A methionine on a helix is the residue to watch here. It is long, flexible and greasy, it lies exposed where a binder can reach it, and several binder side chains crowd around it. Polar and charged neighbours surround it, so any binder has to satisfy both characters at once.

The target is a transcriptional regulator of the Cro/CI family from Bacillota, possibly just one domain of it. Proteins of this family typically bind DNA through a helix-turn-helix. The binder is a nanobody, a single antibody domain that makes contact through three loops, CDR1, CDR2 and CDR3.

Target sequence: MRKKKKSSFESSIHVYRAMARMTQQDLANRVGVSRQTIIQLERNKYNPSLLLAHDIANVFGVTIDDVFTFKETLNDDVEQEA

Starting binder sequence: QVQLQESGGGLVQAGGSLRLSCAASGSGFSLYAIGWYRQAPGKQREFVAISFRRTTRYAGSVKGRFTISRDNAKNTVYLQMNSLEPEDTAVYYCNVDYFHREYWGQGTQVTVSA

Predicted structure:
Amino acid sequence: MRKKKKSSFESSIHVYRAMARMTQQDLANRVGVSRQTIIQLERNKYNPSLLLAHDIANVFGVTIDDVFTFKETLNDDVEQEA
Amino acid sequence: QVQLQESGGGLVQAGGSLRLSCAASGSGFSLYAIGWYRQAPGKQREFVAISFRRTTRYAGSVKGRFTISRDNAKNTVYLQMNSLEPEDTAVYYCNVDYFHREYWGQGTQVTVSA
Repeated sequence: MRKKKKSSFESSIHVYRAMARMTQQDLANRVGVSRQTIIQLERNKYNPSLLLAHDIANVFGVTIDDVFTFKETLNDDVEQEA
Repeated sequence: QVQLQESGGGLVQAGGSLRLSCAASGSGFSLYAIGWYRQAPGKQREFVAISFRRTTRYAGSVKGRFTISRDNAKNTVYLQMNSLEPEDTAVYYCNVDYFHREYWGQGTQVTVSA
């Protein structure tokens, strides 16, 4: 295992939603979650399941890495959401 | 901090073409959602086109005539404007969204004469 790394991400869901002219509720309906879940994802406050991340990327016709930009920290174990 | 410099505006006759450029400073250019907006005198600023990663979108009024493209090596986004009409006359602004932070350029004038 590598040194003490913690992965995190920033979402670009709001960009892709705007490009598709889609509301938060529209996206939520398409991927089977609440509007609040989409809001929390856009605020980087919710760690989606792999399948949810895949379904979101599929709505926009792109990849998970297009929607979520991952980064690592090498400092202390700062608590992430969930 | 992101700084934007538009160029390529000018006067052109109807049916002509122009290519606008938007040079962006700062790191993380590949993560910028970069687009173009325009504002004619006395009108609200309106969306023209946007590029983010491999995805693009156009306003209906320019679709098929305008093409947005991106050169990550040069930190530059282009707007190729073909078949220009007098109604395309406006100040064109480059816009960046970078993780919910928004940046605007100063604008470049495009004037299309009949």

Numbering runs sequentially along each chain, so it won't match the usual antibody schemes. The structures and the binding effects described here are all computed, not measured, and whether any of these designs really binds is unknown.

The methionine is target Met19. In the starting model, binder Ile50, Phe52, Thr55 and Arg57, all in CDR2, lie against it. Nearby, binder Arg53 and Arg54 engage target Asp66, while Asp97 and His100 in CDR3 engage target His14. This design is the first incumbent. Each round mutates the incumbent, and a mutation is kept only if the prediction improves.

## Round 1: A33I

What does A33I, in CDR1, do to the predicted strength of the complex?

Result: It weakens it, by a large margin. The incumbent stays.

Binder Ala33 sits against target Val15. With isoleucine there, the model no longer places the binder reliably. Both side chains are nonpolar, so size is the likelier problem: the small alanine probably fits where a bulkier group does not.

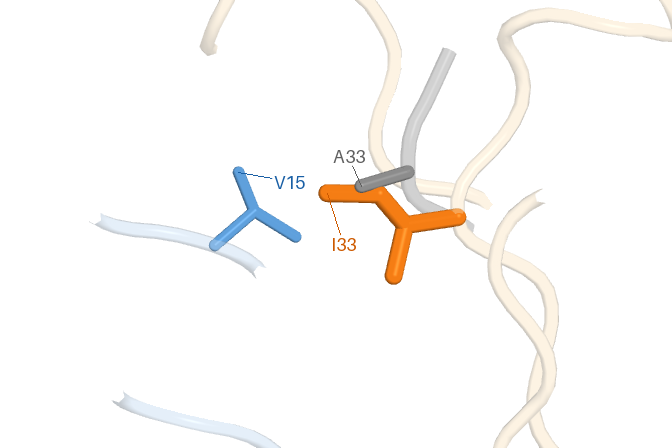
Close-up of A33I with target Val15; the old side chain is gray, the new one orange and the target blue. These views use one predicted model apiece and draw its polar contacts as dashes; the text follows the consensus of the predictions, so the two can differ.

## Round 2: R54N

Will the target be bound less tightly, by prediction, after R54N in CDR2?

Result: No, about equally tightly. The incumbent stays.

Binder Arg54 forms a salt bridge with target Asp66. Asn54 has no charge to offer and makes no lasting contact. Since the prediction hardly moves, that salt bridge probably adds little overall.

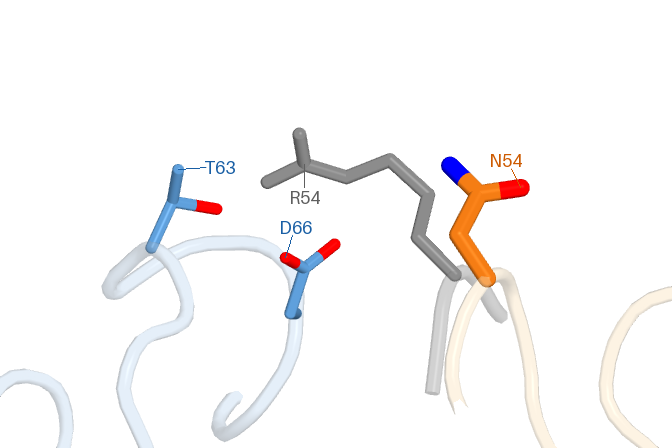
Close-up of R54N, with target Thr63 and Asp66.

## Round 3: T56P

I hope you don't mind my asking, but does T56P, also in CDR2, reduce how well the binder is predicted to hold onto the target?

Result: Yes, the predicted hold is greatly reduced. The incumbent stays.

Binder Thr56 only grazes target Met19, so there is little direct contact to lose. Yet the proline variant has no dependable modelled pose. Proline is rigid, and it may disturb the loop that carries the more important neighbours.

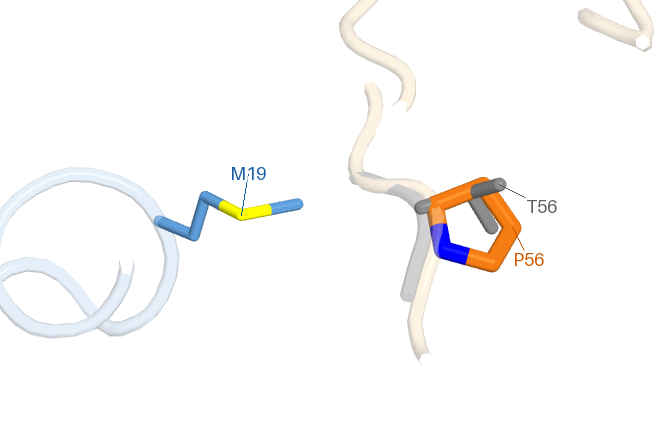
Close-up of T56P laid onto the earlier design's pose, with target Met19.

## Round 4: T55I

Categorise T55I, one position earlier in CDR2, by its predicted effect: affinity-enhancing, affinity-reducing or affinity-neutral?

Result: Affinity-reducing, plainly so. The incumbent stays.

Binder Thr55 rests against target Met19. More grease against a greasy residue sounds attractive, but the model loses its grip on the binding pose. The extra bulk of isoleucine is a reasonable suspect.

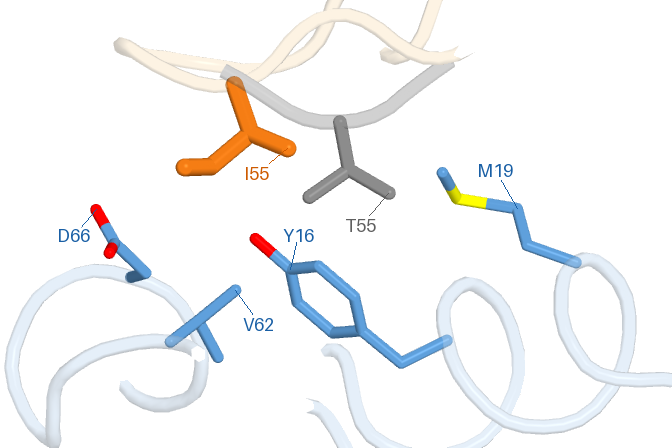
Close-up of T55I, with target Tyr16, Met19, Val62 and Asp66.

## Round 5: F52H/R53N

What is the expected binding outcome of F52H/R53N, two adjacent mutations in CDR2?

Result: Probably much diminished binding. The incumbent stays.

Binder Phe52 lies across target Ser12, Val15, Tyr16 and Met19. Arg53 hydrogen-bonds to the backbone of Asp66 and to Thr69, and also rests on Asp66. The double mutant has no trustworthy pose. It swaps a greasy ring for a more polar one and removes a positive charge beside an acid; either could hurt, and this round cannot separate them.

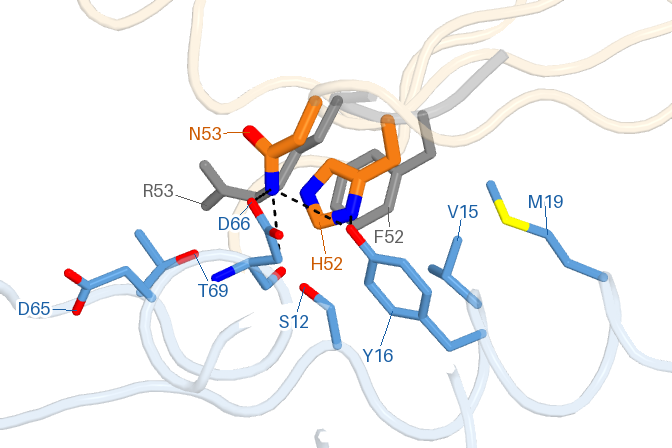
Close-up of F52H/R53N, with target Ser12, Val15, Tyr16, Met19, Asp65, Asp66 and Thr69.

## Round 6: I34V/R53K/Y98L

What does the triple mutation I34V/R53K/Y98L, spread over all three CDRs, do to the predicted strength of the complex?

Result: It weakens it. The incumbent stays.

Binder Ile34 and Tyr98 make no lasting contact with the target, whereas Arg53 holds Asp66 and Thr69. The variant's pose is uncertain, so its contacts cannot be compared. Lysine does keep the positive charge at position 53, but which member of the trio does the damage remains open.

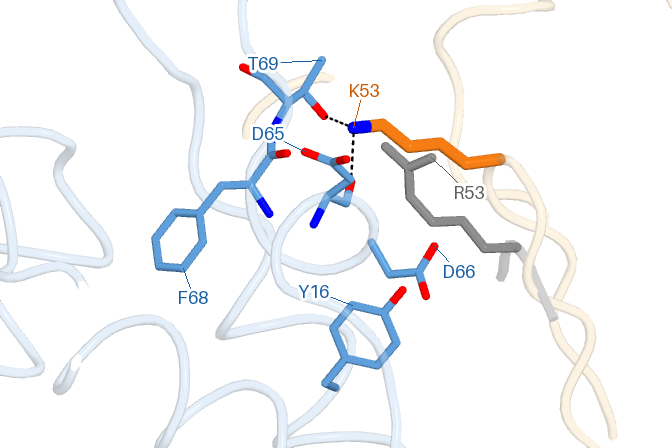
Close-up of R53K, with target Tyr16, Asp65, Asp66, Phe68 and Thr69.

## Round 7: H100F

Will the target be bound less tightly, by prediction, after H100F in CDR3?

Result: No, about equally tightly. The incumbent stays.

Binder His100 hydrogen-bonds to target His14 and to the backbone of Glu42, and lies against His14. Phe100 gives up both hydrogen bonds but rests on His14 and Glu42. The contact of its aromatic ring plausibly makes up for the lost polar ones.

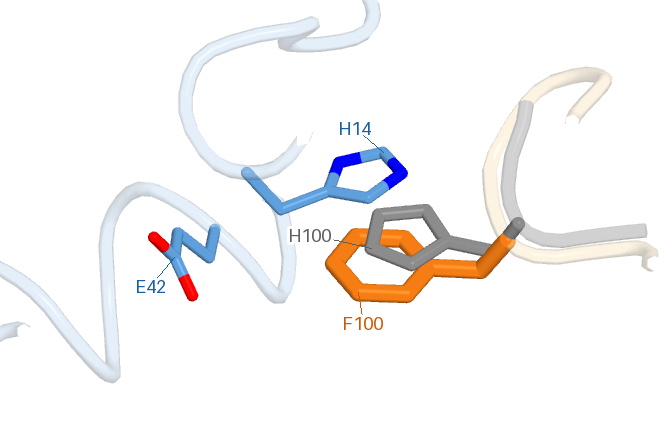
Close-up of H100F, with target His14 and Glu42.

## Round 8: I50P/R54Y

I hope you don't mind my asking, but does I50P/R54Y, a pair in CDR2, reduce how well the binder is predicted to hold on?

Result: Yes, the predicted hold is greatly reduced. The incumbent stays.

Binder Ile50 sits against target Met19, and Arg54 pairs with Asp66. Neither replacement can be placed with confidence. Losing Arg54's salt bridge costs little in round 2, which casts suspicion on the rigid proline, though tyrosine is not asparagine and the pair is never split.

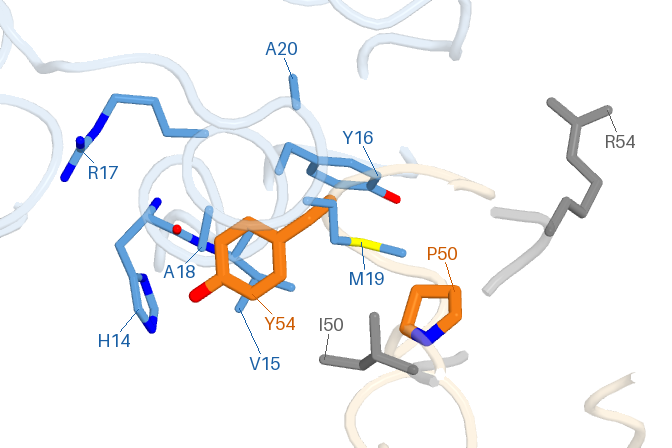
Close-up of I50P/R54Y laid onto the earlier design's pose, with target His14, Val15, Tyr16, Arg17, Ala18, Met19 and Ala20.

## Round 9: T55S/D97E/H100K

Categorise T55S/D97E/H100K, one mutation in CDR2 and two in CDR3, by predicted effect: affinity-enhancing, affinity-reducing or affinity-neutral?

Result: Affinity-neutral. The incumbent stays.

Ser55 still touches target Met19, and Glu97 keeps both the hydrogen bond and the contact that Asp97 makes with His14. Lys100 stays against His14 and bonded to the backbone of Glu42, but loses the hydrogen bond to His14. Binder Phe99 also leaves Thr69. The replacements resemble the originals in size or polarity, which may be why so much survives.

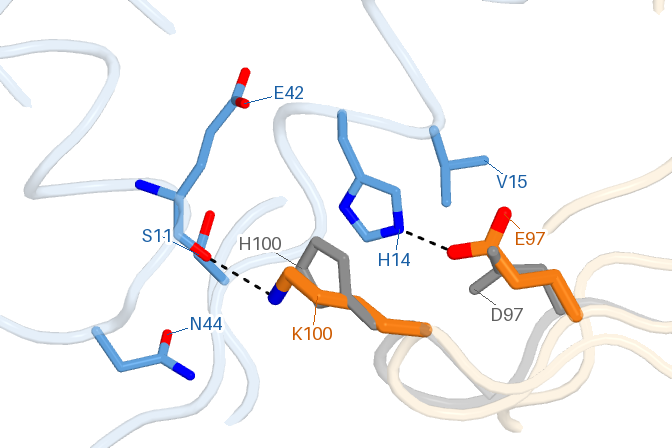
Close-up of D97E/H100K, with target Ser11, His14, Val15, Glu42 and Asn44.

## Round 10: R53Y

What is the expected binding outcome of R53Y, in CDR2?

Result: Probably much diminished binding. The incumbent stays.

This time position 53 changes alone. Arg53's bonds to the Asp66 backbone and Thr69 are at stake, and with tyrosine the model finds no pose it can trust. A neutral ring cannot answer the negative charge of Asp66, a likely part of the loss.

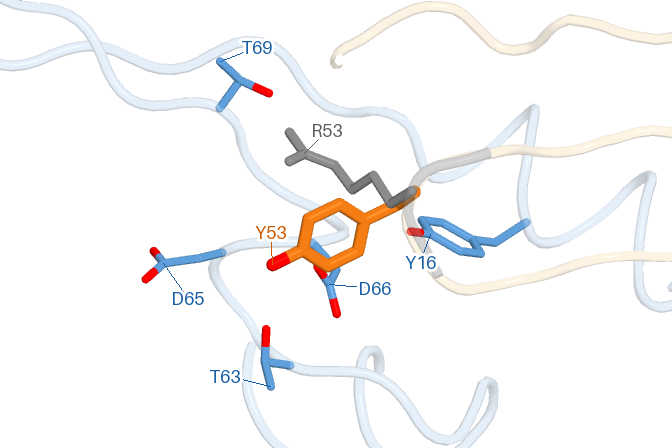
Close-up of R53Y laid onto the earlier design's pose, with target Tyr16, Thr63, Asp65, Asp66 and Thr69.

## Round 11: Y58E

What does Y58E, near the end of CDR2, do to the predicted strength of the complex?

Result: It strengthens it. Y58E is carried forward, and the design bearing it becomes the incumbent.

Binder Tyr58 has no lasting contact with the target, and neither does Glu58. The contacts therefore don't explain the gain.

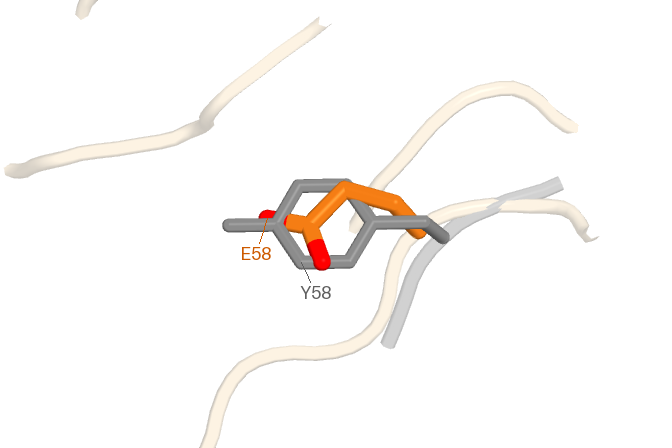
Close-up of Y58E, with no target residue close enough to be drawn.

## Round 12: H100K

Will the target be bound less tightly, by prediction, after H100K alone in CDR3?

Result: No, more tightly. H100K joins Y58E in the new incumbent.

Lys100 gives up the hydrogen bond to target His14 but still rests on it and bonds to the backbone of Glu42. Asp97 loses its contact with His14, though not its hydrogen bond. A positive lysine near the acidic Glu42 is a plausible source of the gain. The same lysine brings no net benefit in round 9, where it has companions and a different background.

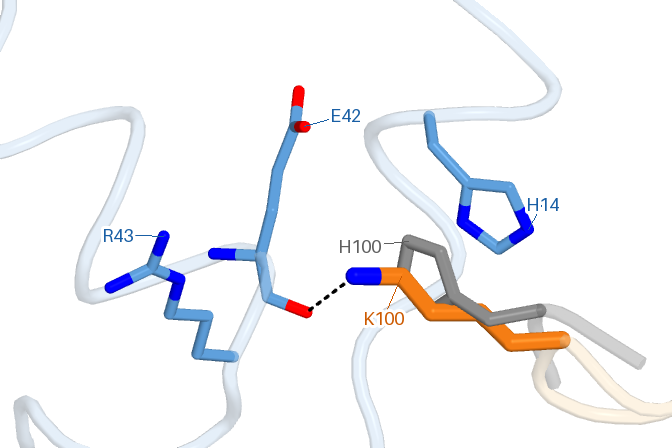
Close-up of H100K, with target His14, Glu42 and Arg43.

## Round 13: G28E/R54K/T55S

I hope you don't mind my asking, but does G28E/R54K/T55S, one mutation in CDR1 and two in CDR2, reduce the predicted hold on the target?

Result: No, the predicted hold becomes firmer. All three mutations are carried into the new incumbent.

Position 28 touches nothing on the target before or after. Lys54 gives up Arg54's salt bridge with Asp66, and Ser55 stays against Met19. Elsewhere, Asp97 regains its contact with His14, while Arg57 loses a hydrogen bond to the backbone of Met19. These mixed changes don't account for the gain, and no single mutation can claim it.

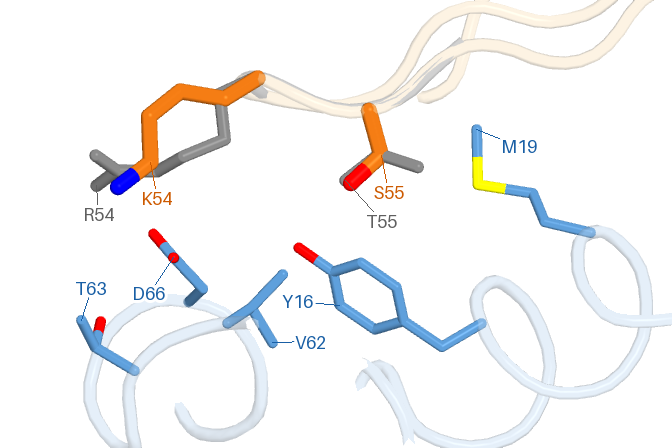
Close-up of R54K/T55S, with target Tyr16, Met19, Val62, Thr63 and Asp66.

## Round 14: R53K

Categorise R53K, now on its own in CDR2, by predicted effect: affinity-enhancing, affinity-reducing or affinity-neutral?

Result: Affinity-neutral. The incumbent stays, with Arg53.

Lys53 bonds to the backbones of target Asp65 and Asp66 and lies against Asp66, but drops the bond to Thr69. Arg57 recovers its bond to the Met19 backbone. Keeping a positive charge beside these acids probably matters more than which residue supplies it.

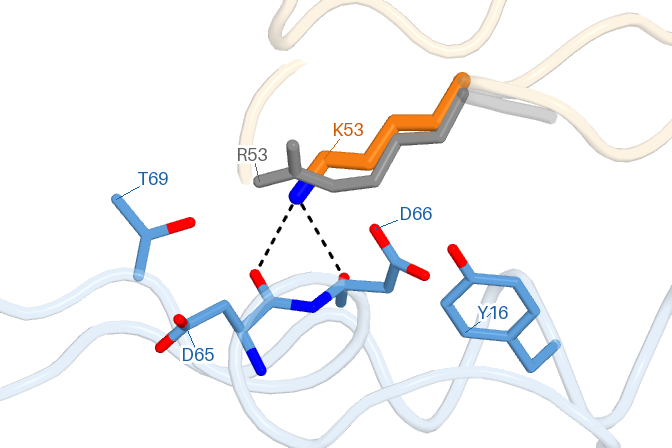
Close-up of R53K, with target Tyr16, Asp65, Asp66 and Thr69.

## Round 15: T56I/R57M/D97I

What is the expected binding outcome of T56I/R57M/D97I, two mutations in CDR2 and one in CDR3?

Result: Probably much diminished binding. The incumbent stays.

Met57 looks promising, touching target Tyr16, Met19 and Val62. But Ile97 cannot replace Asp97's hydrogen bond to His14 and rests on Val15 instead. The whole pose shifts: Leu31 leaves Thr69, Arg53 no longer lies against Asp66, and Ser55 trades Met19 for a hydrogen bond to Asp66. Losing the polar Asp97 may contribute, but the trio is not separated.

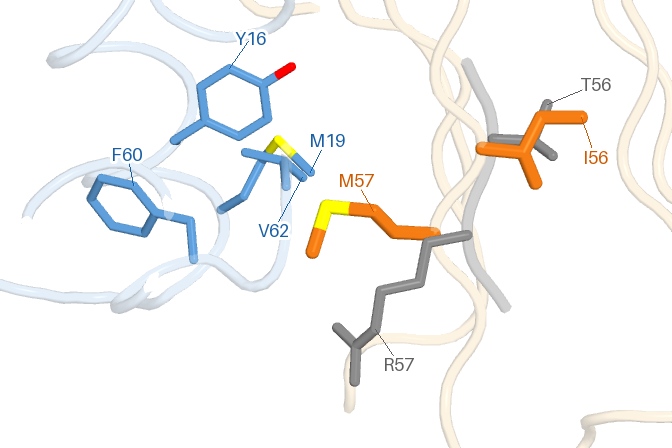
Close-up of T56I/R57M, the old binder laid onto the new pose, with target Tyr16, Met19, Phe60 and Val62.

## Round 16: R53E/K54D/R57Y

What does R53E/K54D/R57Y, all in CDR2, do to the predicted strength of the complex?

Result: It weakens it, by a large margin. The incumbent stays.

Arg53 serves target Asp66 and Thr69, Lys54 touches nothing for long, and Arg57 lies against Met19 and Arg21. No reliable pose emerges for the variant. Two new acids in a loop that faces Asp65 and Asp66 would be expected to repel them, though tyrosine at 57 may also play a part.

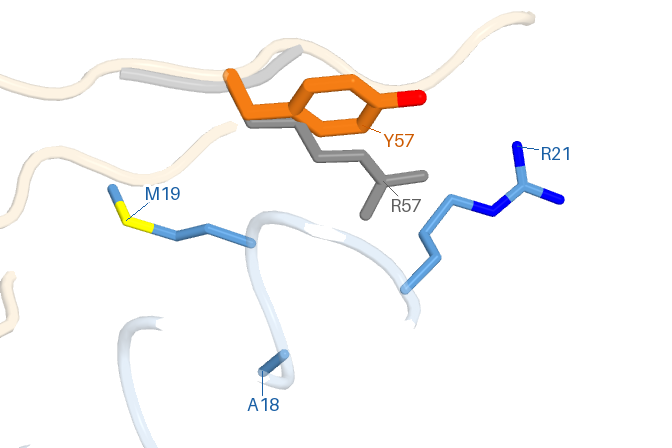
Close-up of R57Y laid onto the earlier design's pose, with target Ala18, Met19 and Arg21.

## Round 17: F52Y

Will the target be bound less tightly, by prediction, after F52Y in CDR2?

Result: No, about equally tightly. The incumbent stays, with Phe52.

Tyr52 keeps the contacts with target Ser12, Val15 and Tyr16 and adds a hydrogen bond to Ser12. Arg57 also regains its bond to the Met19 backbone. The aromatic ring is preserved, which fits the steady prediction; the additional bonds bring no visible profit.

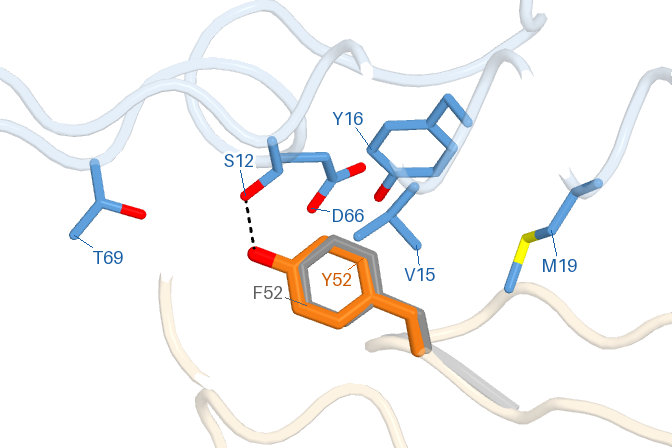
Close-up of F52Y, with target Ser12, Val15, Tyr16, Met19, Asp66 and Thr69.

## Round 18: L31P

I hope you don't mind my asking, but does L31P, in CDR1, reduce how well the binder is predicted to hold onto the target?

Result: Yes, the predicted hold is greatly reduced. The incumbent stays.

Binder Leu31 rests against target Thr69. With proline the modelled pose is no longer dependable. One modest contact seems too little to explain so large a drop, so proline's rigidity in the loop is the likelier cause.

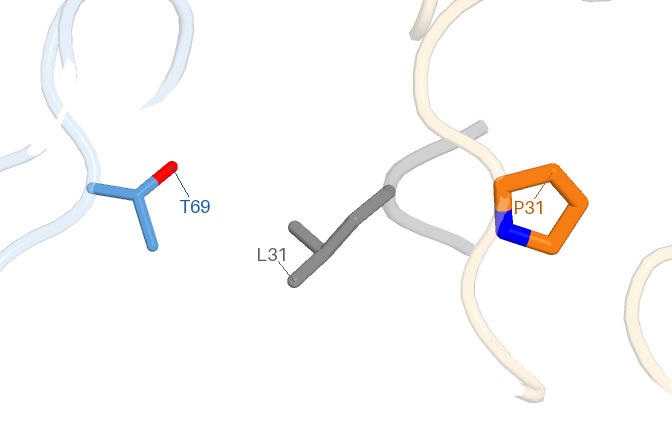
Close-up of L31P laid onto the earlier design's pose, with target Thr69.

## Round 19: R57D/E102N

Categorise R57D/E102N, one mutation in CDR2 and one in CDR3, by predicted effect: affinity-enhancing, affinity-reducing or affinity-neutral?

Result: Affinity-enhancing. Both mutations are carried forward.

Binder Arg57 lies against target Met19 but puts its positive charge close to Arg21, which is also positive. Asp57 stays on Met19 and forms a salt bridge with Arg21. Turning repulsion into attraction is a likely contributor. Position 102 touches nothing before or after, and the two mutations are not tested apart.

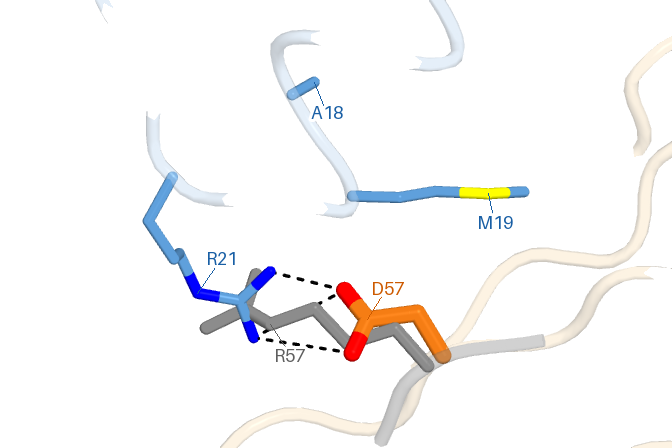
Close-up of R57D, with target Ala18, Met19 and Arg21.

## What this target wants from a binder

The design from round 19 is the overall best, predicted to bind far more strongly than the start. It carries G28E, R54K, T55S, R57D, Y58E, H100K and E102N.

Final binder sequence: QVQLQESGGGLVQAGGSLRLSCAASGSEFSLYAIGWYRQAPGKQREFVAISFRKSTDEAGSVKGRFTISRDNAKNTVYLQMNSLEPEDTAVYYCNVDYFKRNYWGQGTQVTVSA

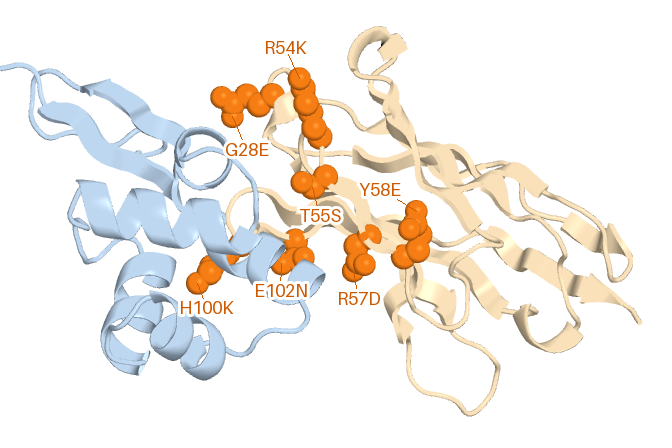
The whole final complex, target pale blue and binder pale orange, with the side chains that differ from the start as orange spheres.

What do the predictions favor? Around Met19 and Val15, they favor nonpolar side chains of the right size: Ile50, an aromatic ring at 52, and small residues at 33 and 55. Isoleucine fails at both 33 and 55, so more grease is not automatically better.

Facing Asp65 and Asp66, position 53 wants a positive charge. Arginine and lysine look equivalent when swapped alone, tyrosine fails alone, and asparagine and glutamate appear only in losing combinations. Position 54 is more forgiving: its salt bridge can go at little predicted cost.

Near Arg21, an acid at 57 looks better suited than a base, although that evidence comes paired with E102N. Facing His14 and Glu42, the predictions favor Asp97 and Lys100. Glutamate at 97 keeps the contacts within a neutral trio, and isoleucine there appears in a badly losing one. Phe99, against Glu10 and Thr69, is never mutated, so its importance is untested.

Avoid proline in these loops: it fails alone at 31 and 56, and in a pair at 50. Finally, stay humble about positions 28, 58 and 102, which touch nothing on the target. Y58E helps the prediction by itself, the other two only in company, and the contacts do not say why.